# Tuning a minibinder against a Jeotgalibacillus sporulation protein

The surface this binder covered was a stretch of beta strands on a sporulation protein from Jeotgalibacillus. It offered backbone groups for hydrogen bonding, a run of isoleucine, threonine and tyrosine side chains, and charged residues of both signs.

Target sequence, possibly one domain of the protein: MIKKLTNMLSPGKGKVDLVLDQDVLIPGALITGTFYLQGPKKRKKVSRLECDLMAFDPKHLNEKPVEIATTIYMSKEIDRDFFREIPFSYTIPEHLKDKSDQCRYRFRTKLIFEDQVQYIDHDELKAE

Starting minibinder, 63 residues: MIIFKFDLKGGLTATITARPDDEGDLSYFMTYPDRGGREDADIRREVAEIVRRADAEIKALLQ

Predicted starting complex, target first:
Amino acid sequence: MIKKLTNMLSPGKGKVDLVLDQDVLIPGALITGTFYLQGPKKRKKVSRLECDLMAFDPKHLNEKPVEIATTIYMSKEIDRDFFREIPFSYTIPEHLKDKSDQCRYRFRTKLIFEDQVQYIDHDELKAE
Amino acid sequence: MIIFKFDLKGGLTATITARPDDEGDLSYFMTYPDRGGREDADIRREVAEIVRRADAEIKALLQ
Repeated sequence: MIKKLTNMLSPGKGKVDLVLDQDVLIPGALITGTFYLQGPKKRKKVSRLECDLMAFDPKHLNEKPVEIATTIYMSKEIDRDFFREIPFSYTIPEHLKDKSDQCRYRFRTKLIFEDQVQYIDHDELKAE
Repeated sequence: MIIFKFDLKGGLTATITARPDDEGDLSYFMTYPDRGGREDADIRREVAEIVRRADAEIKALLQ
């Protein structure tokens, strides 16, 4: 389980946080967790939540998307009284076993509002 | 829970699961589409339009 020492649920920010049940990258395995959503102080209309598996190459200092893990479309207004837990599940691609010791992998979660404001969370996966 | 499959440009297929939230509104989940060399932003834009239409049709039927 990846534990985040920095909590993005600080006051004054609309928040998204993915808490994983497994924090080890095992190609082909199912990974599960929970998205925790908290609305911003000012009421805003949510467009969607995006969750991507990202590969970070420390040699070239870049990060590239590997696969869409999930996208959740919702069209509703939320504010600081809004709190939701949404289940997450995703099967890690088998082909990553050829590259798993050359790259670091993490989930990038974005909560995107209609006004294009975004809140971003990162959850790093450990190598086997 | 309702599962939809939609054909995307490039011969790809998106699987969309619709689930009601606590207020009875539907949320639409898309997981791991085959990208087929397409950019994620393009896929998400195409799926967003499909979901928008499906949601409007479902809401019209429930009135």

No binding was measured: every structure and outcome here was computed.

At the start, the binder's third strand paired with target T71 and Y73, while its first helix lay across target I68 and Y73. Each step mutated the current lead, meaning the best design up to that point, and was compared with it. Target residues are labelled as such, and all others belong to the binder.

## Step 1: M30T+A48Y

In simulations of the complex, the M30T+A48Y variant was predicted to bind less favorably than the starting design. M30, on the third strand, had rested against target I68 and T71, and A48, on the helix, against target Y73. The variant could not be placed reliably, so its contacts were unknown. Either the shorter threonine or the bulkier tyrosine may have spoiled the fit, and neither was kept.

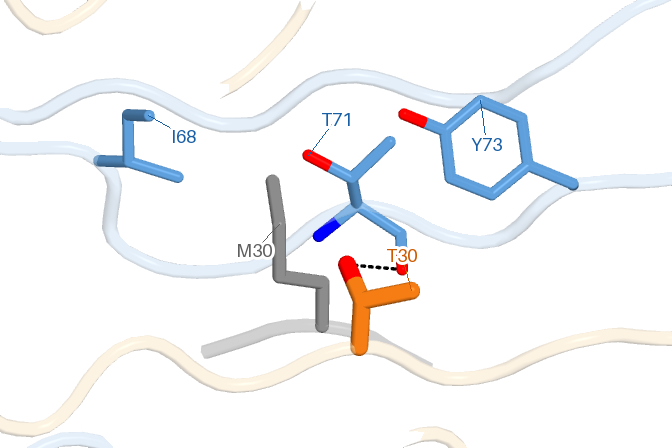
M30T near target I68, T71 and Y73, with the old side chain in gray, the new one in orange and target residues in blue. Each close-up shows one of several predicted models, with close polar atoms joined by dashes; some don't hold up in repeat predictions, and the text doesn't count them.

## Step 2: F29Q+D40P

F29Q+D40P left the binder's predicted hold on the target much tighter. On the third strand, F29 had touched target I72 and I86. Glutamine kept the first contact and added a hydrogen bond to target T70.

In the helix, D40 had sat near target D52, another negative charge. Proline removed that pairing and nestled against target P65 as well as target I68. Nearby, I43 reached target I68, and R44 gained a hydrogen bond to the backbone of target C51. Reduced repulsion and the new bonds could both have helped, though the mutations were not tested separately. This variant became the current lead.

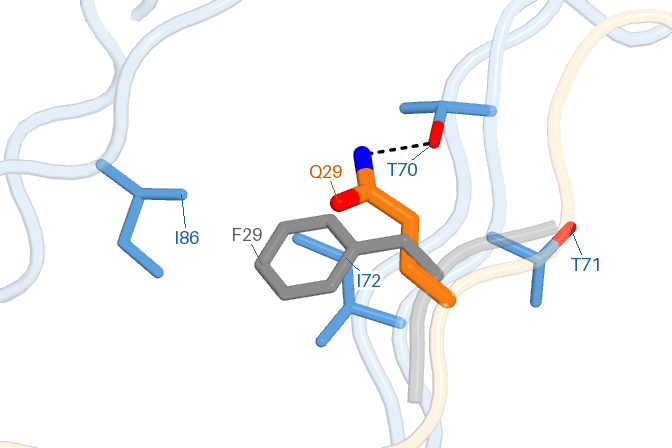
F29Q beside target T70, I72 and I86.

## Step 3: E23F+Q29I

E23F+Q29I made for a weaker predicted binder. Loop residue E23 had formed salt bridges with target K76 and R84, whereas phenylalanine only leaned on the latter. Isoleucine at 29 still met target I72 but had no side-chain group to hydrogen-bond with target T70. Either loss of polar contact could explain the result, and the pair was dropped.

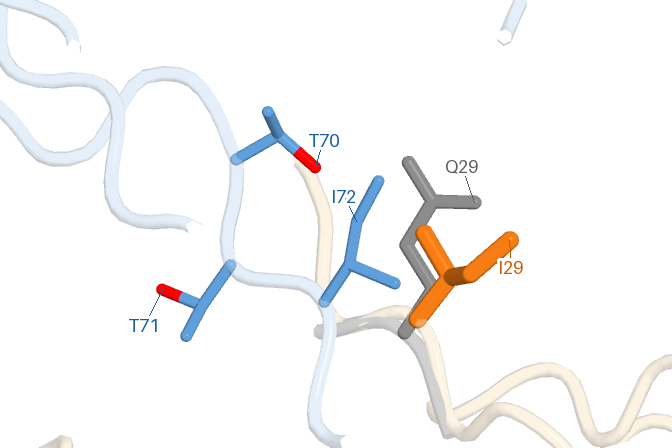
Q29I next to target T70, T71 and I72.

## Step 4: D22Q+M30Y

The computed verdict on D22Q+M30Y was strongly destabilizing for binding. In the loop, D22 had no steady partner, and glutamine reached target R84. Tyrosine at 30 preserved the backbone hydrogen bonds to target T70 and T71 but lost methionine's packing against target I68 and T71. A rigid ring may have fitted poorly where a flexible chain had lain, although D22Q could have contributed. The current lead stood.

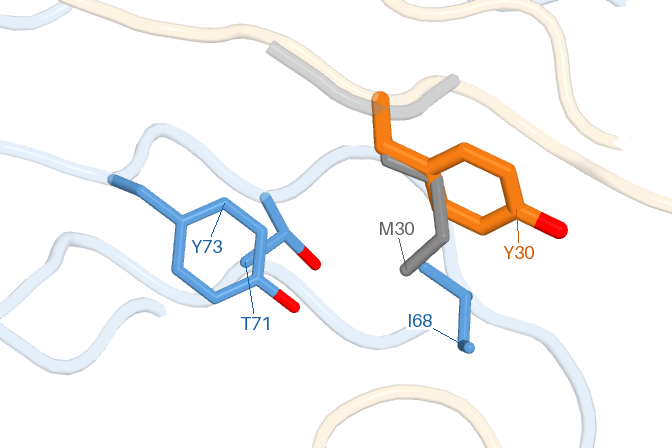
M30Y with target I68, T71 and Y73.

## Step 5: P40E+R44M

Had P40E+R44M been adopted, the target would have been held far more weakly, the prediction said. The variant had no dependable position on the target, so only the old contacts offered clues. From the helix, R44 had made salt bridges with target E50 and D52 and hydrogen bonds with target C51, T70 and T71, a network that methionine's side chain could not reproduce. Glutamate at 40 also replaced the proline that had met target P65 and I68, perhaps renewing repulsion with target D52.

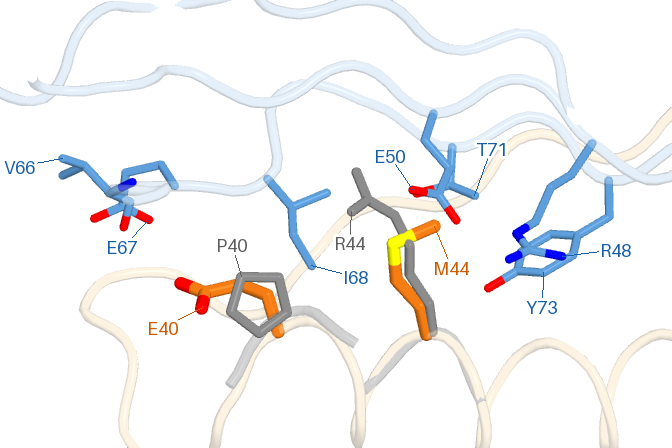
P40E+R44M laid onto the earlier design's pose, near target E50, I68, T71 and Y73.

## Step 6: A48L

According to the structural model, A48L decreased binding. Alanine had sat against target Y73, while leucine met target R48 instead. Other contacts shifted too: Y28 gained packing on target Y73, but M30 lost its hydrogen bond to target T70 and R44 its bond to target C51. The branched side chain may have nudged the helix out of place. Alanine stayed.

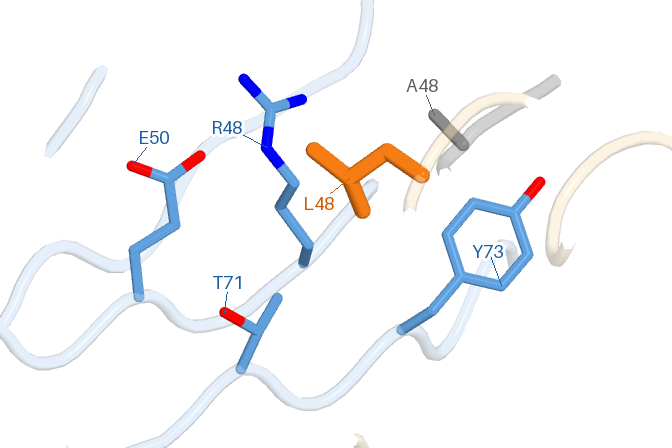
A48L among target R48, E50, T71 and Y73.

## Step 7: D22N+E23G

In the simulated complex, D22N+E23G was predicted to bind far less favorably than the current lead. Asparagine at 22 picked up a contact with target R84, but glycine erased the salt bridges from E23 to target K76 and R84. D25 also lost its bridge to target K76, while D21 gained one to target R84. Removing two acids beside this basic patch probably hurt, and glycine may have loosened the loop. Both mutations were set aside.

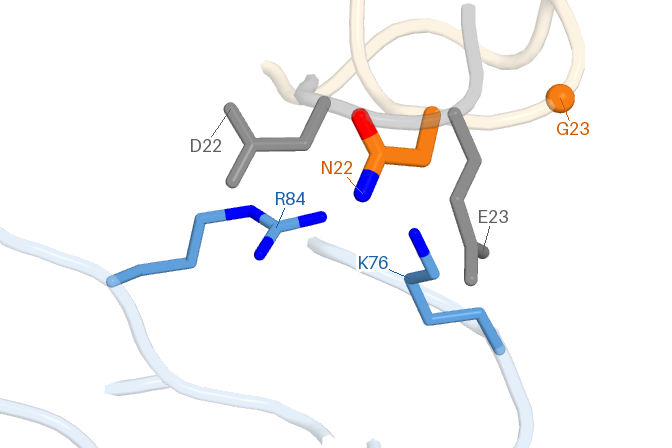
D22N+E23G near target K76 and R84, with the old binder laid onto the new pose.

## Step 8: T31N+A48L

T31N+A48L left the modelled grip looser. On the third strand, T31 had rested on target T70, which asparagine only grazed. Leucine at 48 again left target Y73, this time for target R48 and T71. Since A48L had already been unfavorable alone, the effect of T31N remained unclear. The current lead was unchanged.

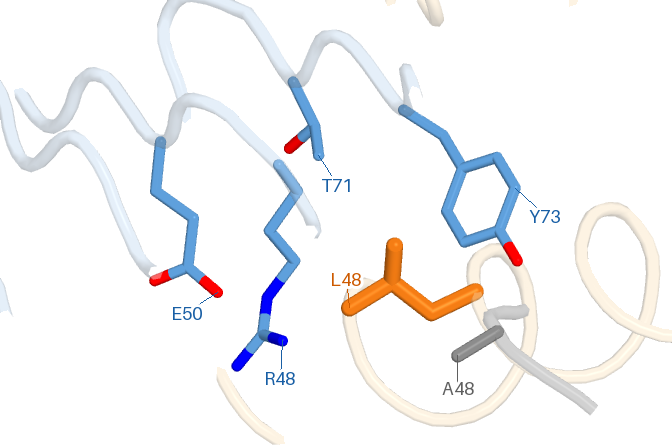
A48L alongside target R48, T71 and Y73.

## Step 9: P20M+Y32N

P20M+Y32N produced a stronger predicted binder. Position 20, on the second strand, had no lasting target contact before or after. In the loop following the third strand, Y32 had hydrogen-bonded to the backbone of target S89, Y90 and T91. Asparagine still touched target Y90, but its own backbone now paired with target I68 and A69. Removing the large tyrosine may have let the loop settle along the target strand, though an indirect effect of P20M was also possible. Both were carried forward.

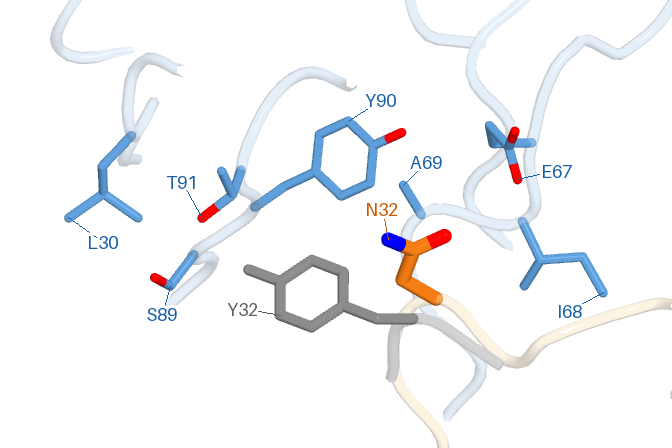
Y32N with target I68, A69, S89, Y90 and T91.

## Step 10: M30L+A48M

For M30L+A48M, the computed verdict was roughly neutral for binding. Leucine at 30 kept the backbone hydrogen bonds to target T70 and T71, and methionine at 48 lay against target Y73 as alanine had. Size alone therefore seemed not to govern position 48, where an unbranched, flexible chain might adapt better than leucine. The pair was not adopted.

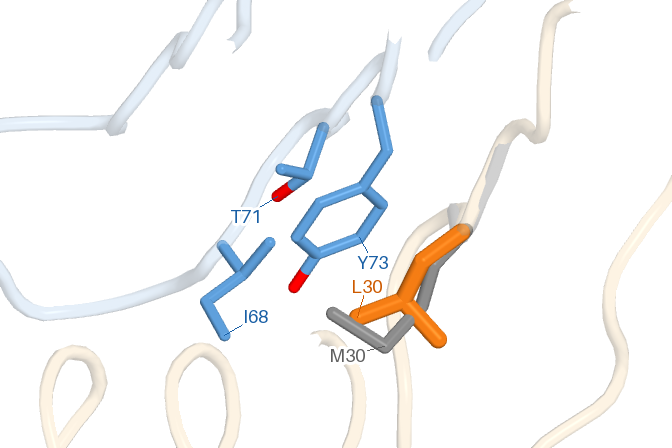
M30L near target I68, T71 and Y73.

## Step 11: L26F+Y28H

With L26F+Y28H in place, the target was expected to be held more weakly. Both positions lay on the third strand. Residue 26 traded a glancing contact with target M74 for one with target Y73, and histidine at 28 kept the backbone pairing with target Y73. D25 stopped packing against target K76, but these small changes did not clearly explain the result. Neither mutation was kept.

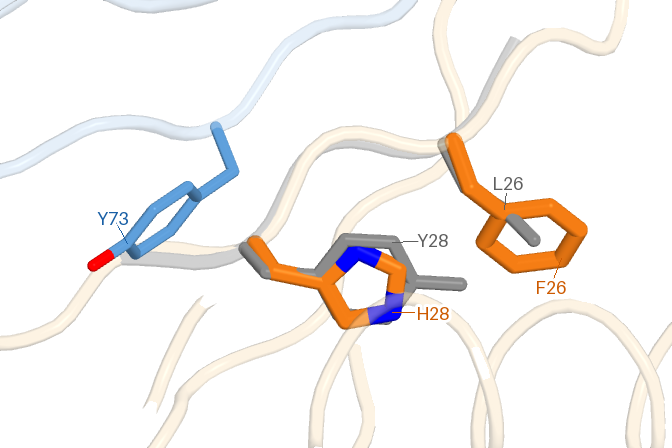
L26F+Y28H around target Y73.

## Step 12: N32H

By the model's account, N32H left binding about the same. Histidine gave up the backbone bonds to target I68 and A69 and the contact with target Y90, and merely brushed target I68. That these losses cost so little suggested that asparagine's bonds were not essential. The current lead retained N32.

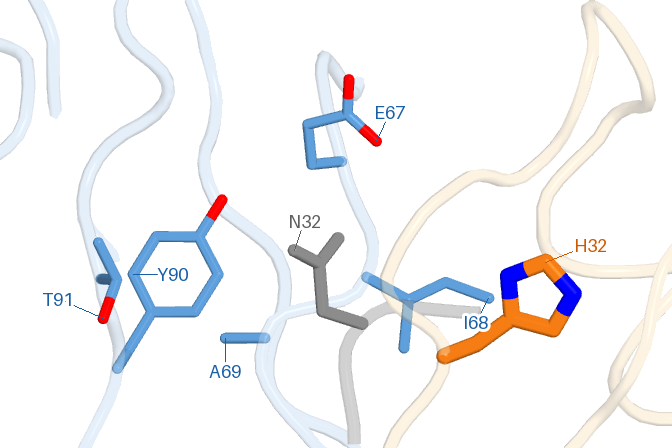
N32H beside target I68, A69 and Y90.

## Step 13: D21R+R35K

In simulations, the D21R+R35K variant was predicted to bind less favorably than the current lead. D21, on the second strand, had formed a salt bridge with target K76. Arginine hydrogen-bonded to the backbone of target E85 but put a positive charge beside target R84, and E23 also lost its bridge to target K76.

Loop residue R35 had bonded to the backbone of target V66 and lain against target I68, while lysine only skimmed target V66 and E67. The charge reversal, the lost loop contacts or both may have been responsible. The variant was dropped.

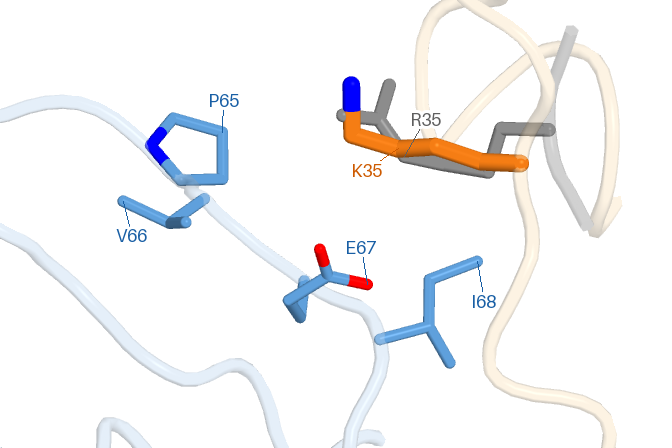
R35K along target P65, V66, E67 and I68.

## Step 14: N32I

N32I tightened the predicted hold on the target. Isoleucine exchanged asparagine's backbone bonds and its contact with target Y90 for packing against target I68. M30 regained its packing on target I68 and T71, while P33 and R35 came away from target I68. A better hydrophobic cluster was the likely benefit, apparently enough to offset D34 moving near the like charge of target E67. This variant became the current lead.

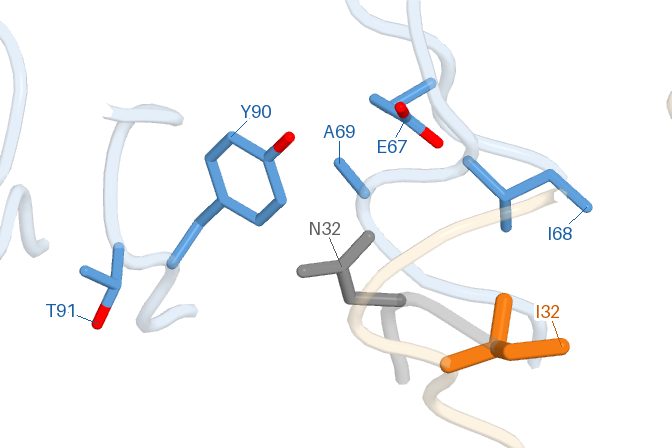
N32I with target E67, I68, A69 and Y90.

## Step 15: P33Y

P33Y gave an about equally good binder in the prediction. Both proline and tyrosine made only marginal contact with target E67, so this loop side chain seemed to contribute little to the interface. Proline remained.

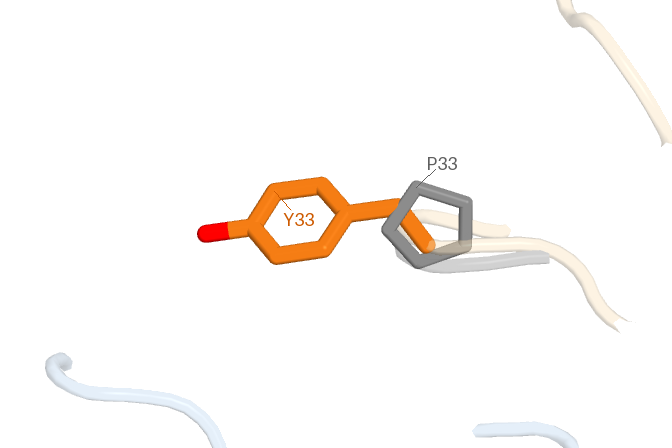
P33Y, with no target residue close enough to be drawn.

## Step 16: M30T+R44V

The modelled verdict on M30T+R44V was strongly destabilizing for binding. Valine at 44 kept only a backbone hydrogen bond to target Y73, losing the salt bridges to target E50 and D52 along with arginine's other contacts. Threonine at 30 maintained the strand pairing, added a bond to the backbone of target T71 and touched target Y73, but neither it nor I32 packed against target I68. The lost arginine network was a plausible cause, though its share could not be separated from that of M30T. Neither was kept.

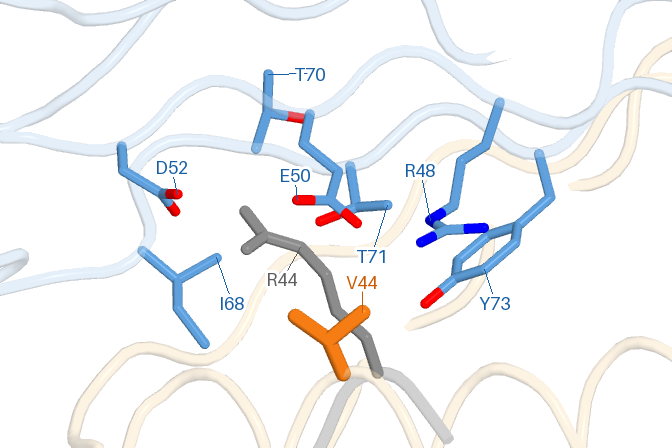
R44V facing target E50, D52, I68, T71 and Y73.

## The final design

The best design in the series came from step 14. It carried P20M+F29Q+Y32I+D40P and was predicted to bind far better than the start, in a confidently modelled complex.

Final sequence: MIIFKFDLKGGLTATITARMDDEGDLSYQMTIPDRGGREPADIRREVAEIVRRADAEIKALLQ

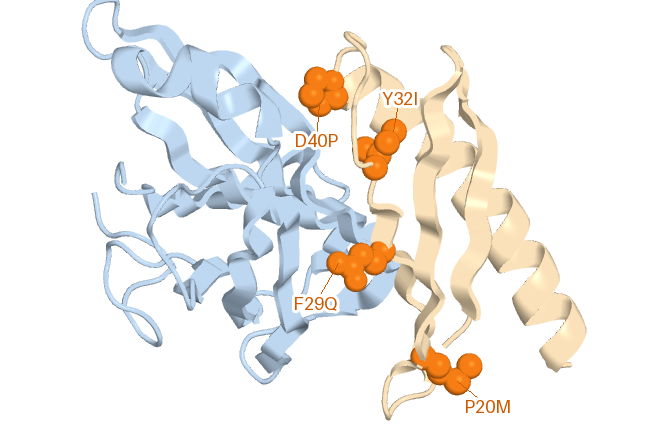
The whole final complex, with the target in pale blue, the binder in pale orange and side chains that differ from the start as orange spheres.

## What this target wants from a binder

The predictions favored a strand paired with target Y73 and T71 through the backbone of positions 28 and 30. Between them, the preferred designs had glutamine at 29, able to hydrogen-bond to target T70. Around target I68 they favored nonpolar side chains: M30, I32, P40 and I43. Isoleucine at 32 was the only gain isolated by a single mutation. V47, A48 and V51 covered target Y73, and methionine at 48 was tolerated together with leucine at 30.

The favored designs also matched the target's charges. R44 bridged target E50 and D52, acids at 21, 23 and 25 surrounded target K76, and R35 bonded to the backbone of target P65 and V66.

The predictions argued against leucine at 48. On the evidence of paired mutations, they also argued against a nonpolar residue at 44, an acid at 40, tyrosine or threonine at 30, and removing or reversing the negative charges that faced target K76 and R84.